Mutations at the interface of a minibinder and a putative pyridoxamine 5'-phosphate oxidase domain

The target was a Hyphomicrobiales protein containing a putative pyridoxamine 5'-phosphate oxidase domain. The site lay across a set of β-strands bearing both hydrophobic and polar side chains, and extended onto the neighbouring loops and helices.

The target sequence was: MPRASHPHTPDDDLAAHRAYSATLNTPRVLTPELEAFCQSGVSVIVGVCRRGETPIAGLGCGCRLRPDGRMRLLLARAGNEALLAAVDAGARISVTFSQPVTHRSIQVKGSEAVVTAADDEDREEAVRQSQGVLRELVEVDYPAAFAEAYCRVNPQIIVGVDFTLDAAFVQTPGPGAGAEMTP

The starting design, a helical minibinder of 70 residues, was: MLTKRQRRWLLLLAKIFRDTVKGAGAESEEDWANVDLSGFIYILENDEFSEEERKFIKEFLAFAKEQLAR

This is the structural model for those sequences.
């Protein structure tokens, strides 16, 4: 495989998003390619914050795009009790997806977040997506034992957080990083 | 002793933590400096690791905490 700096620069992703959006009558926050990226072997970082309170960050283990257009973030309940309590209290949510090998990074912002039970397909996807992250971390020279711990999923404790996608941002390092992906 | 490749990803990861909590609505530098990483730390603290693995984890967490404090 070539270097991690591939053609997904911030400008590449912004241009691809605009090109796809131009084919639609109704705007979408994520393109099908970005949905696939978010559901691939990418690291998932979650942030929640209620106004006036300390923000909480956590590690997700995957996501699924729901038929109704909402995103289901997948994460372990153990270790995320405070994060989940903040969601129940109406906290705003942000999720960043980042590929270790290429550094390609996309952030979504969400609203109307609710904690929900995981189904069997959610558990299977959390395992599959986390195994993809494991392969990525090993490729960037992380010790296998660390990568295994970082990516470990216990399906029995997975929960979902369903939220409405409000906006997406490119966060891949480089000129243009941080820009909102607009139709 | 992180390698350059390990450090490059970890630097990006630390930036991602900041960008993500900012995206969730953290409003000030003080909010970012006080971010609660308990969900992340729990995963790393509850696994059985060898002495070498624990050393790597400590270096990883120290580096991440340093980057979040900046």
């Amino acid at each position: 495989m070539p270097r991690a700096s591939h053609p997904h620069t911030p400008d590449d992703d912004l241009a691809a998003h605009r090109a796809y959006s131009a084919t639609l009558n109704t705007p979408r926050v994520l393109t099908p390619e970005l949905e696939a990226f978010c559901q691939s072997g990418v690291s998932v970082i979650v942030g929640v914050c209620r106004r006036g309170e300390t923000p909480i960050a956590g590690l997700g283990c995957g996501c699924r795009l729901r038929p109704d257009g909402r995103m289901r973030l997948l994460l372990a309940r153990a270790g995320n009790e405070a994060l989940l309590a903040a969601v129940d209290a109406g906290a705003r949510i942000s999720v960043t997806f980042s590929q270790p090998v290429t550094h390609r990074s996309i952030q979504v912002k969400g609203s109307e977040a609710v904690v929900t039970a995981a189904d069997d397909e959610d558990r299977e996807e959390a395992v599959r997506q986390s195994q993809g992250v494991l392969r990525e971390l090993v490729e960037v020279d992380y010790p296998a034992a660390f990568a295994e711990a970082y990516c470990r999923v216990n399906p029995q404790i997975i929960v979902g957080v369903d939220f409405t996608l409000d906006a997406a941002f490119v966060q891949t390092p480089g000129p243009g990083a941080g820009a909102e992906m607009t139709p | 002793m992180l390698t350059k490749r390990q450090r490059r990803w970890l630097l990006l990861l630390a930036k991602i933590f900041r960008d993500t909590v900012k995206g969730a609505g953290a409003e000030s530098e003080e909010d970012w400096a006080n971010v609660d990483l308990s969900g992340f730390i729990y995963i790393l603290e509850n696994d059985e690791f060898s002495e070498e693995e624990r050393k790597f984890i400590k270096e990883f967490l120290a580096f991440a905490k340093e980057q979040l404090a900046r």

The binder's first helix ran from the loop around target Tyr142 across the strands, its middle section lay beside target Pro55 to Leu59, and its fourth helix rested on target Phe146. At each step, a script chose mutations and applied them to the template, meaning the best design so far. All structures and outcomes were computed rather than measured, and real binding may differ.

In the first step, the binder with F17I + V35I + D36W was predicted to roughly match the template. Binder Asp36, in a loop, had formed backbone hydrogen bonds with target Pro55 and Ala57, whereas tryptophan found no lasting contact. Binder Ile17 kept target Ile45 but lost Ala57, while binder Ile35 shifted from target Pro55 to Ile56 and Ala57. The new packing may have offset the losses. The template was unchanged.

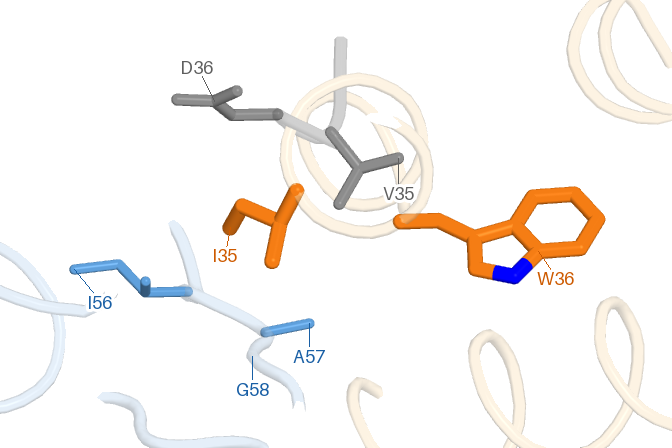
V35I + D36W beside target Ile56, Ala57 and Gly58, with the old binder laid onto the new pose, old side chains in gray, new ones in orange and target residues in blue. Each close-up shows one of several predicted models, with close polar atoms joined by dashes; the text counts only contacts that most of the models share.

With G23Q + I43S in place, the binder outperformed the template in the prediction. Gly23, late in the binder's first helix, had only grazed the target. Glutamine lay against target Ser94, Gln107, Lys109 and Phe169 and hydrogen-bonded to Gln107, as suits a long amide side chain on a largely polar patch. In the binder's third helix, Ser43 gave up the isoleucine's contact with target Leu59. The glutamine seemed the likelier source of the gain, although it was not tested alone. Both mutations were carried forward.

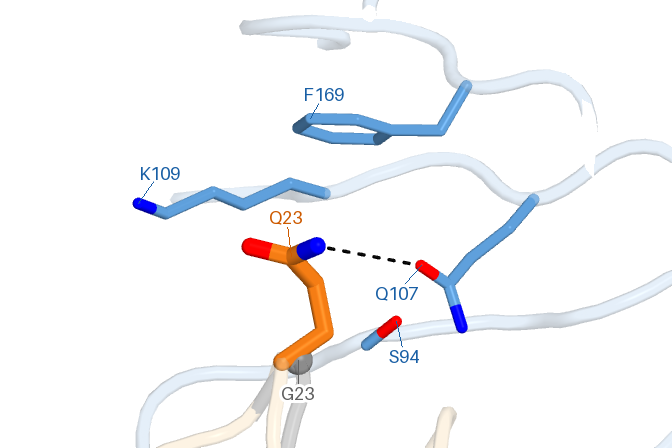
G23Q with target Ser94, Gln107, Lys109 and Phe169.

The W9F + I16A variant was expected to bind less avidly than the template and was set aside. Trp9, on the binder's first helix, had spanned target Ser43, Ser98, Gln99, Pro100, Leu137 and Tyr142. The smaller phenyl ring kept the proline, leucine and tyrosine but no longer reached the others. Binder Ala16 also lost the isoleucine's contact with target Ile45, so poorer filling at either position could have been responsible.

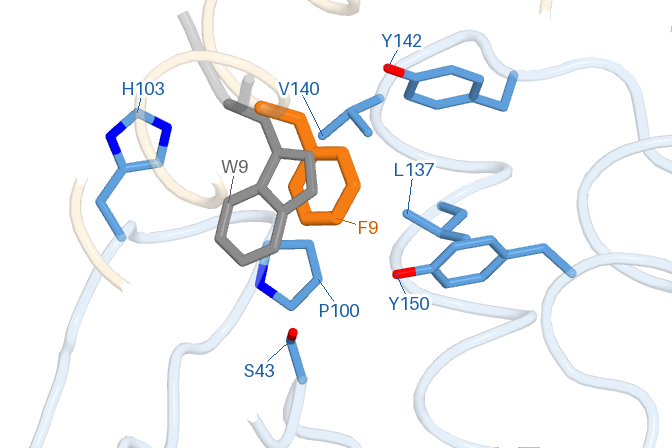
W9F among target Ser43, Pro100, Leu137, Tyr142 and their neighbours.

The computed effect of G25E + D36V on affinity was strongly detrimental, and the template was retained. Glu25, in a binder loop, formed salt bridges with target Arg92 and Lys109, where glycine had merely brushed Cys49. However, binder Val36 lost the backbone bonds to target Pro55 and Ala57, and binder Asp31 and Val35 also came away from that proline. Losing those bonds had been tolerated in the first step, perhaps because Ile35 then supplied packing nearby.

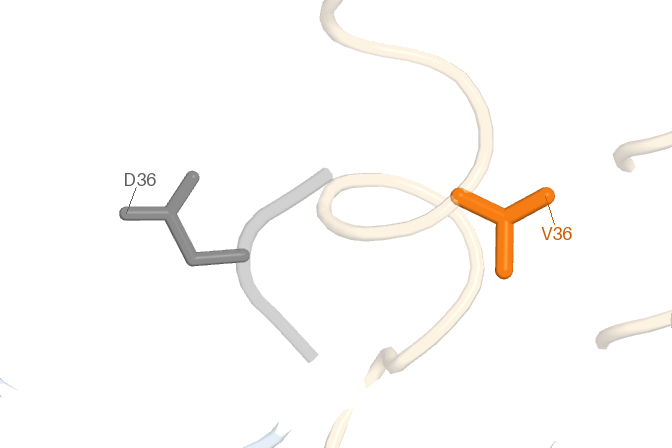
D36V, with the old binder laid onto the new pose and no target residue near enough to draw.

The binder with R5K + Q23G + F40L underperformed the template in the model and was not kept. Binder Lys5 still touched target Val140 but lacked the arginine's salt bridge to Asp141 and hydrogen bond to the Glu139 backbone. Glycine at binder position 23 largely vacated the patch around target Gln107, while binder Leu40 met target Leu59 as phenylalanine had. The cost could not be assigned to any one mutation.

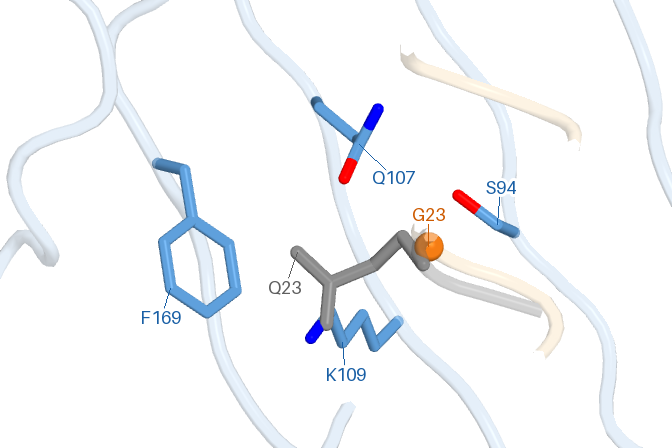
Q23G with target Ser94, Gln107, Lys109 and Phe169.

With R5I + W9V in place, the binder was predicted to fall far below the template and was discarded. Of the tryptophan's partners, binder Val9 retained only target Tyr142. Binder Ile5 lost the arginine's polar bonds and scarcely reached target Val140. As with phenylalanine earlier, a smaller side chain at position 9 probably left the tryptophan's site underfilled.

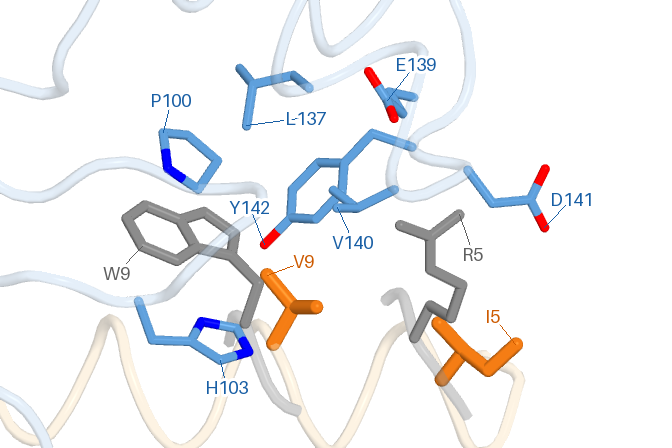
R5I + W9V near target Pro100, His103, Leu137 and Glu139 to Tyr142.

The R5M + F60Y variant was expected to bind about as well as the template, which stayed in place. Binder Met5 lay against target Val140 and Asp141 without the arginine's polar bonds, and binder Thr3 gained a hydrogen bond to Asp141. On the binder's fourth helix, Tyr60 preserved the aromatic contacts with target Tyr142 and Phe146. The arginine's salt bridge thus appeared dispensable.

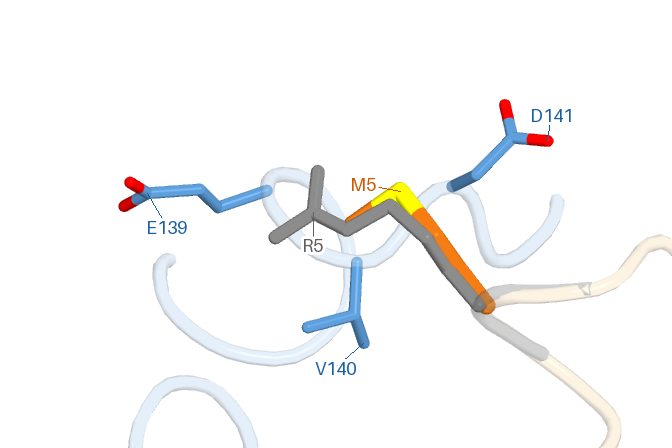
R5M beside target Glu139, Val140 and Asp141.

For R8K + S43D, the modelled effect on affinity was detrimental, and neither mutation was kept. Binder Lys8 settled against target His103, which arginine had only skimmed. Binder Asp43 lost the serine's faint contact with target Ala149, and binder Val35 left target Pro55 and Ile56. A carboxylate may have been poorly suited here, since it cannot donate hydrogen bonds to nearby backbone carbonyls.

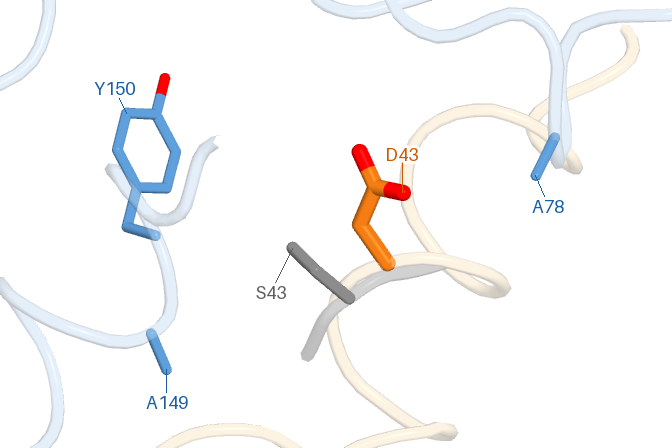
S43D with target Ala78, Ala149 and Tyr150.

The binder with R5K + T20A + S43N was predicted to outbind the template by a wide margin and replaced it. Binder Asn43 hydrogen-bonded to the backbone of target Ala149 and Arg152, its amide offering more reach than serine and a donor group that aspartate lacks. Binder Ala20 gave up the threonine's packing and its bond to target Thr96 but gained a backbone hydrogen bond to Ser94, possibly by letting the helix sit closer. Binder Lys5 again kept only target Val140. Elsewhere, binder Lys15 bonded to target Gln171. The individual contributions were not separated.

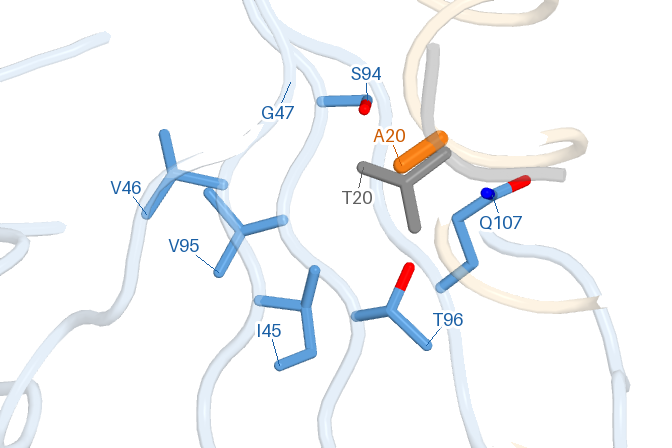
T20A facing target Ile45 to Gly47, Ser94 to Thr96 and Gln107.

With I16A + Q23G + F40L in place, the binder underperformed the new template in the prediction and was dropped. This time binder Ala16 remained against target Ile45 and Thr96, adding a backbone bond to the latter. Binder Gly23 again lost the glutamine's interactions, and Leu40, on the third helix, kept target Leu59 and Tyr150 but lost Ile45 and Gly58. Leucine seemed to cover this hydrophobic surface less fully than an aromatic ring.

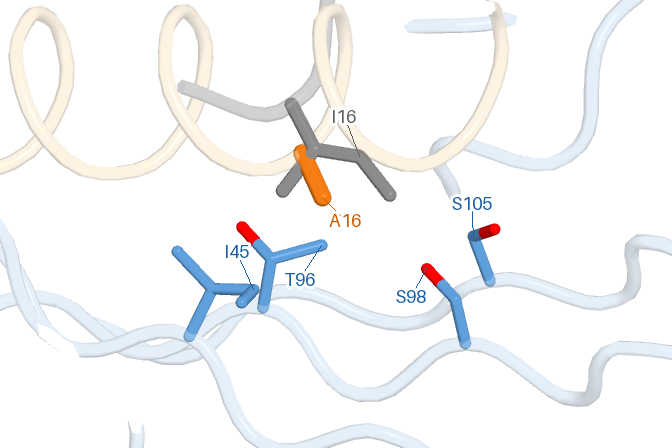
I16A with target Ile45, Thr96, Ser98 and Ser105.

The Q6N + L68I variant was expected to bind less avidly than the template and was not adopted. Binder Asn6 preserved the glutamine's contacts with target Asp141 and Tyr142 and added a backbone bond to Val140, while binder position 68 stayed out of the interface. Some contacts elsewhere were gained and others lost, including the bond from binder Lys15 to target Gln171, but they offered no clear explanation.

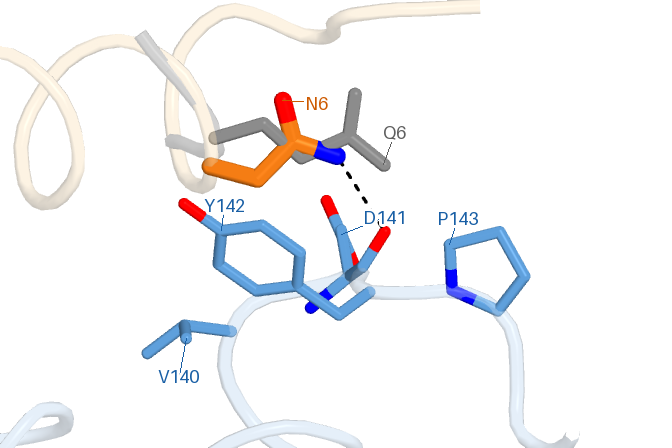
Q6N beside target Val140, Asp141, Tyr142 and Pro143.

The predicted effect of Q6N + L12V + Q23G on affinity was strongly detrimental, so the template stood. Binder Asn6 behaved as before, and Val12, midway along the first helix, touched target His103 and Pro173 as leucine had. The evident losses were the interactions of binder Gln23 and the bond from binder Lys15 to target Gln171. These hardly explained a fall larger than in earlier steps containing Q23G.

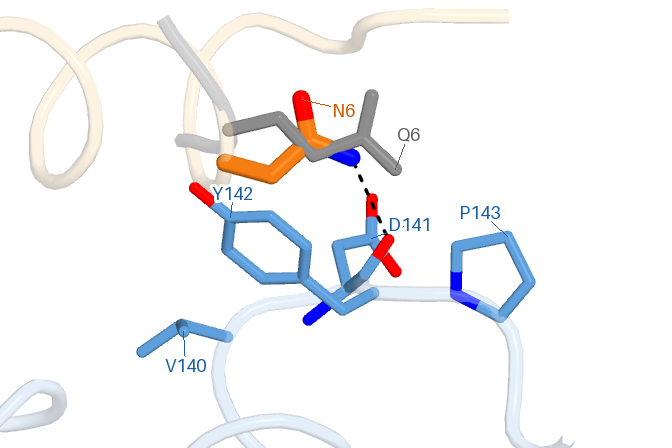
Q6N against the target loop from Val140 to Pro143.

The binder with K5A + A20W + V21F greatly underperformed the template in the model and was rejected. Binder Trp20 spread over target Gly47 to Cys49, Ser94, Gln107 and Lys109, yet binder Ile16 lost target Ile45 and binder Asp19 lost its backbone bond to target Gln107. Binder Phe21 met target Pro55 as valine had, and binder Ala5 hardly reached target Val140. The added bulk may have displaced the first helix, making new contacts at the expense of established ones.

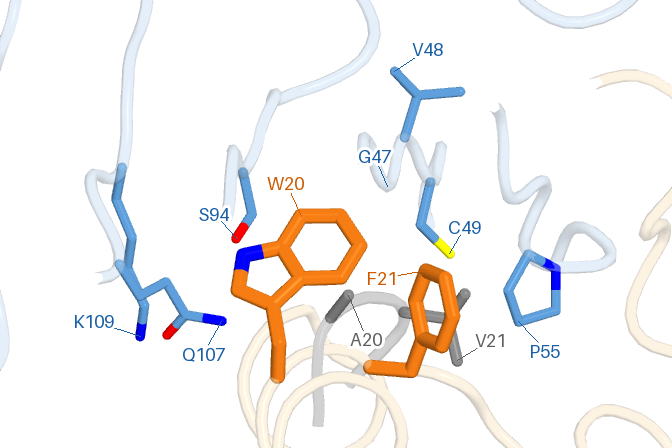
A20W + V21F near target Gly47 to Cys49, Pro55, Ser94, Gln107 and Lys109, with the old binder laid onto the new pose.

With L12V + S38G in place, the binder was computed to fall well short of the template, which was retained. Binder Val12 again kept target His103 and Pro173, and binder Gly38, like the serine, made only glancing contact near target Gly79. Binder Val35 lost target Ile56 and Ala57. The contacts explained little, but valine and glycine both favour helices less than the residues they replaced and may have unsettled the first and third helices.

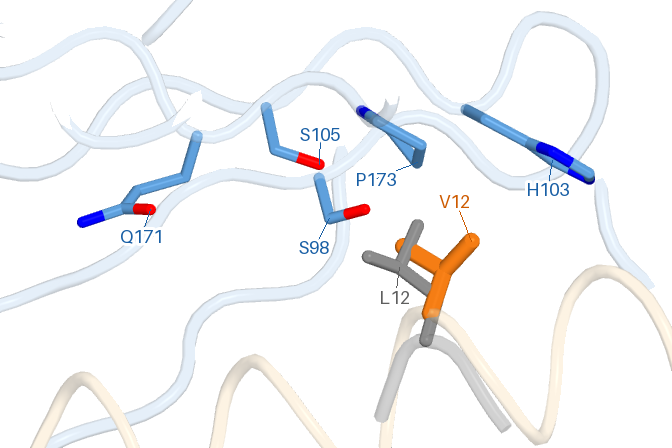
L12V among target Ser98, His103, Ser105, Gln171 and Pro173.

The Q23G + V35P + F40L variant was predicted to bind less avidly than the template and was not carried forward. Binder Gly23 lost the bond to target Gln107, and binder Leu40 again missed target Ile45 and Gly58. Binder Pro35 replaced the valine's packing against target Ile56 and Ala57 with marginal contact, and binder Asn43 lost its hydrogen bonds to the target backbone. Any of these losses might have contributed.

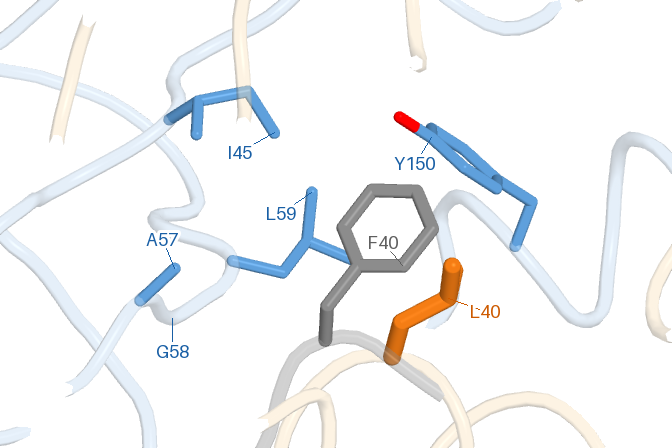
F40L with target Ile45, Ala57, Gly58, Leu59 and Tyr150.

The best design overall came from the ninth step and differed from the start by R5K + T20A + G23Q + I43N. It was predicted to be far better than the starting design, and its interface was modelled with confidence.

Its sequence was: MLTKKQRRWLLLLAKIFRDAVKQAGAESEEDWANVDLSGFIYNLENDEFSEEERKFIKEFLAFAKEQLAR

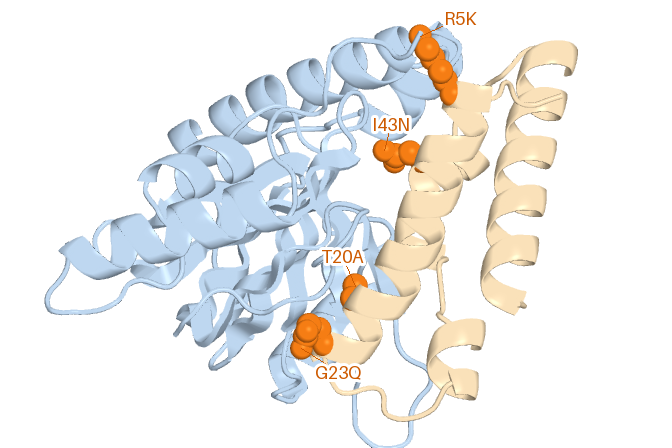
The final complex, with the target in pale blue, the binder in pale orange and the side chains of R5K + T20A + G23Q + I43N as orange spheres.

Because mutations always came in groups, the preferences at single positions remained inferences. On the binder's first helix, the predictions favoured tryptophan at 9 to fill the site by target Pro100 and Tyr142, a small residue at 20 against the strands, and glutamine at 23 to reach target Gln107. Further along the binder, they favoured an aliphatic residue at 35, backbone pairing at 36, phenylalanine at 40 over target Leu59, and a neutral amide at 43 for the backbone of target Ala149 and Arg152. Aromatic rings at binder positions 56 and 60 covered target Tyr142 and Phe146, while position 5 accepted several long side chains. The predictions argued against shrinking binder positions 6, 9, 16, 23 or 40, adding bulk at 20 and 21, placing aspartate at 43, or introducing valine at 12 or 36 or glycine at 38.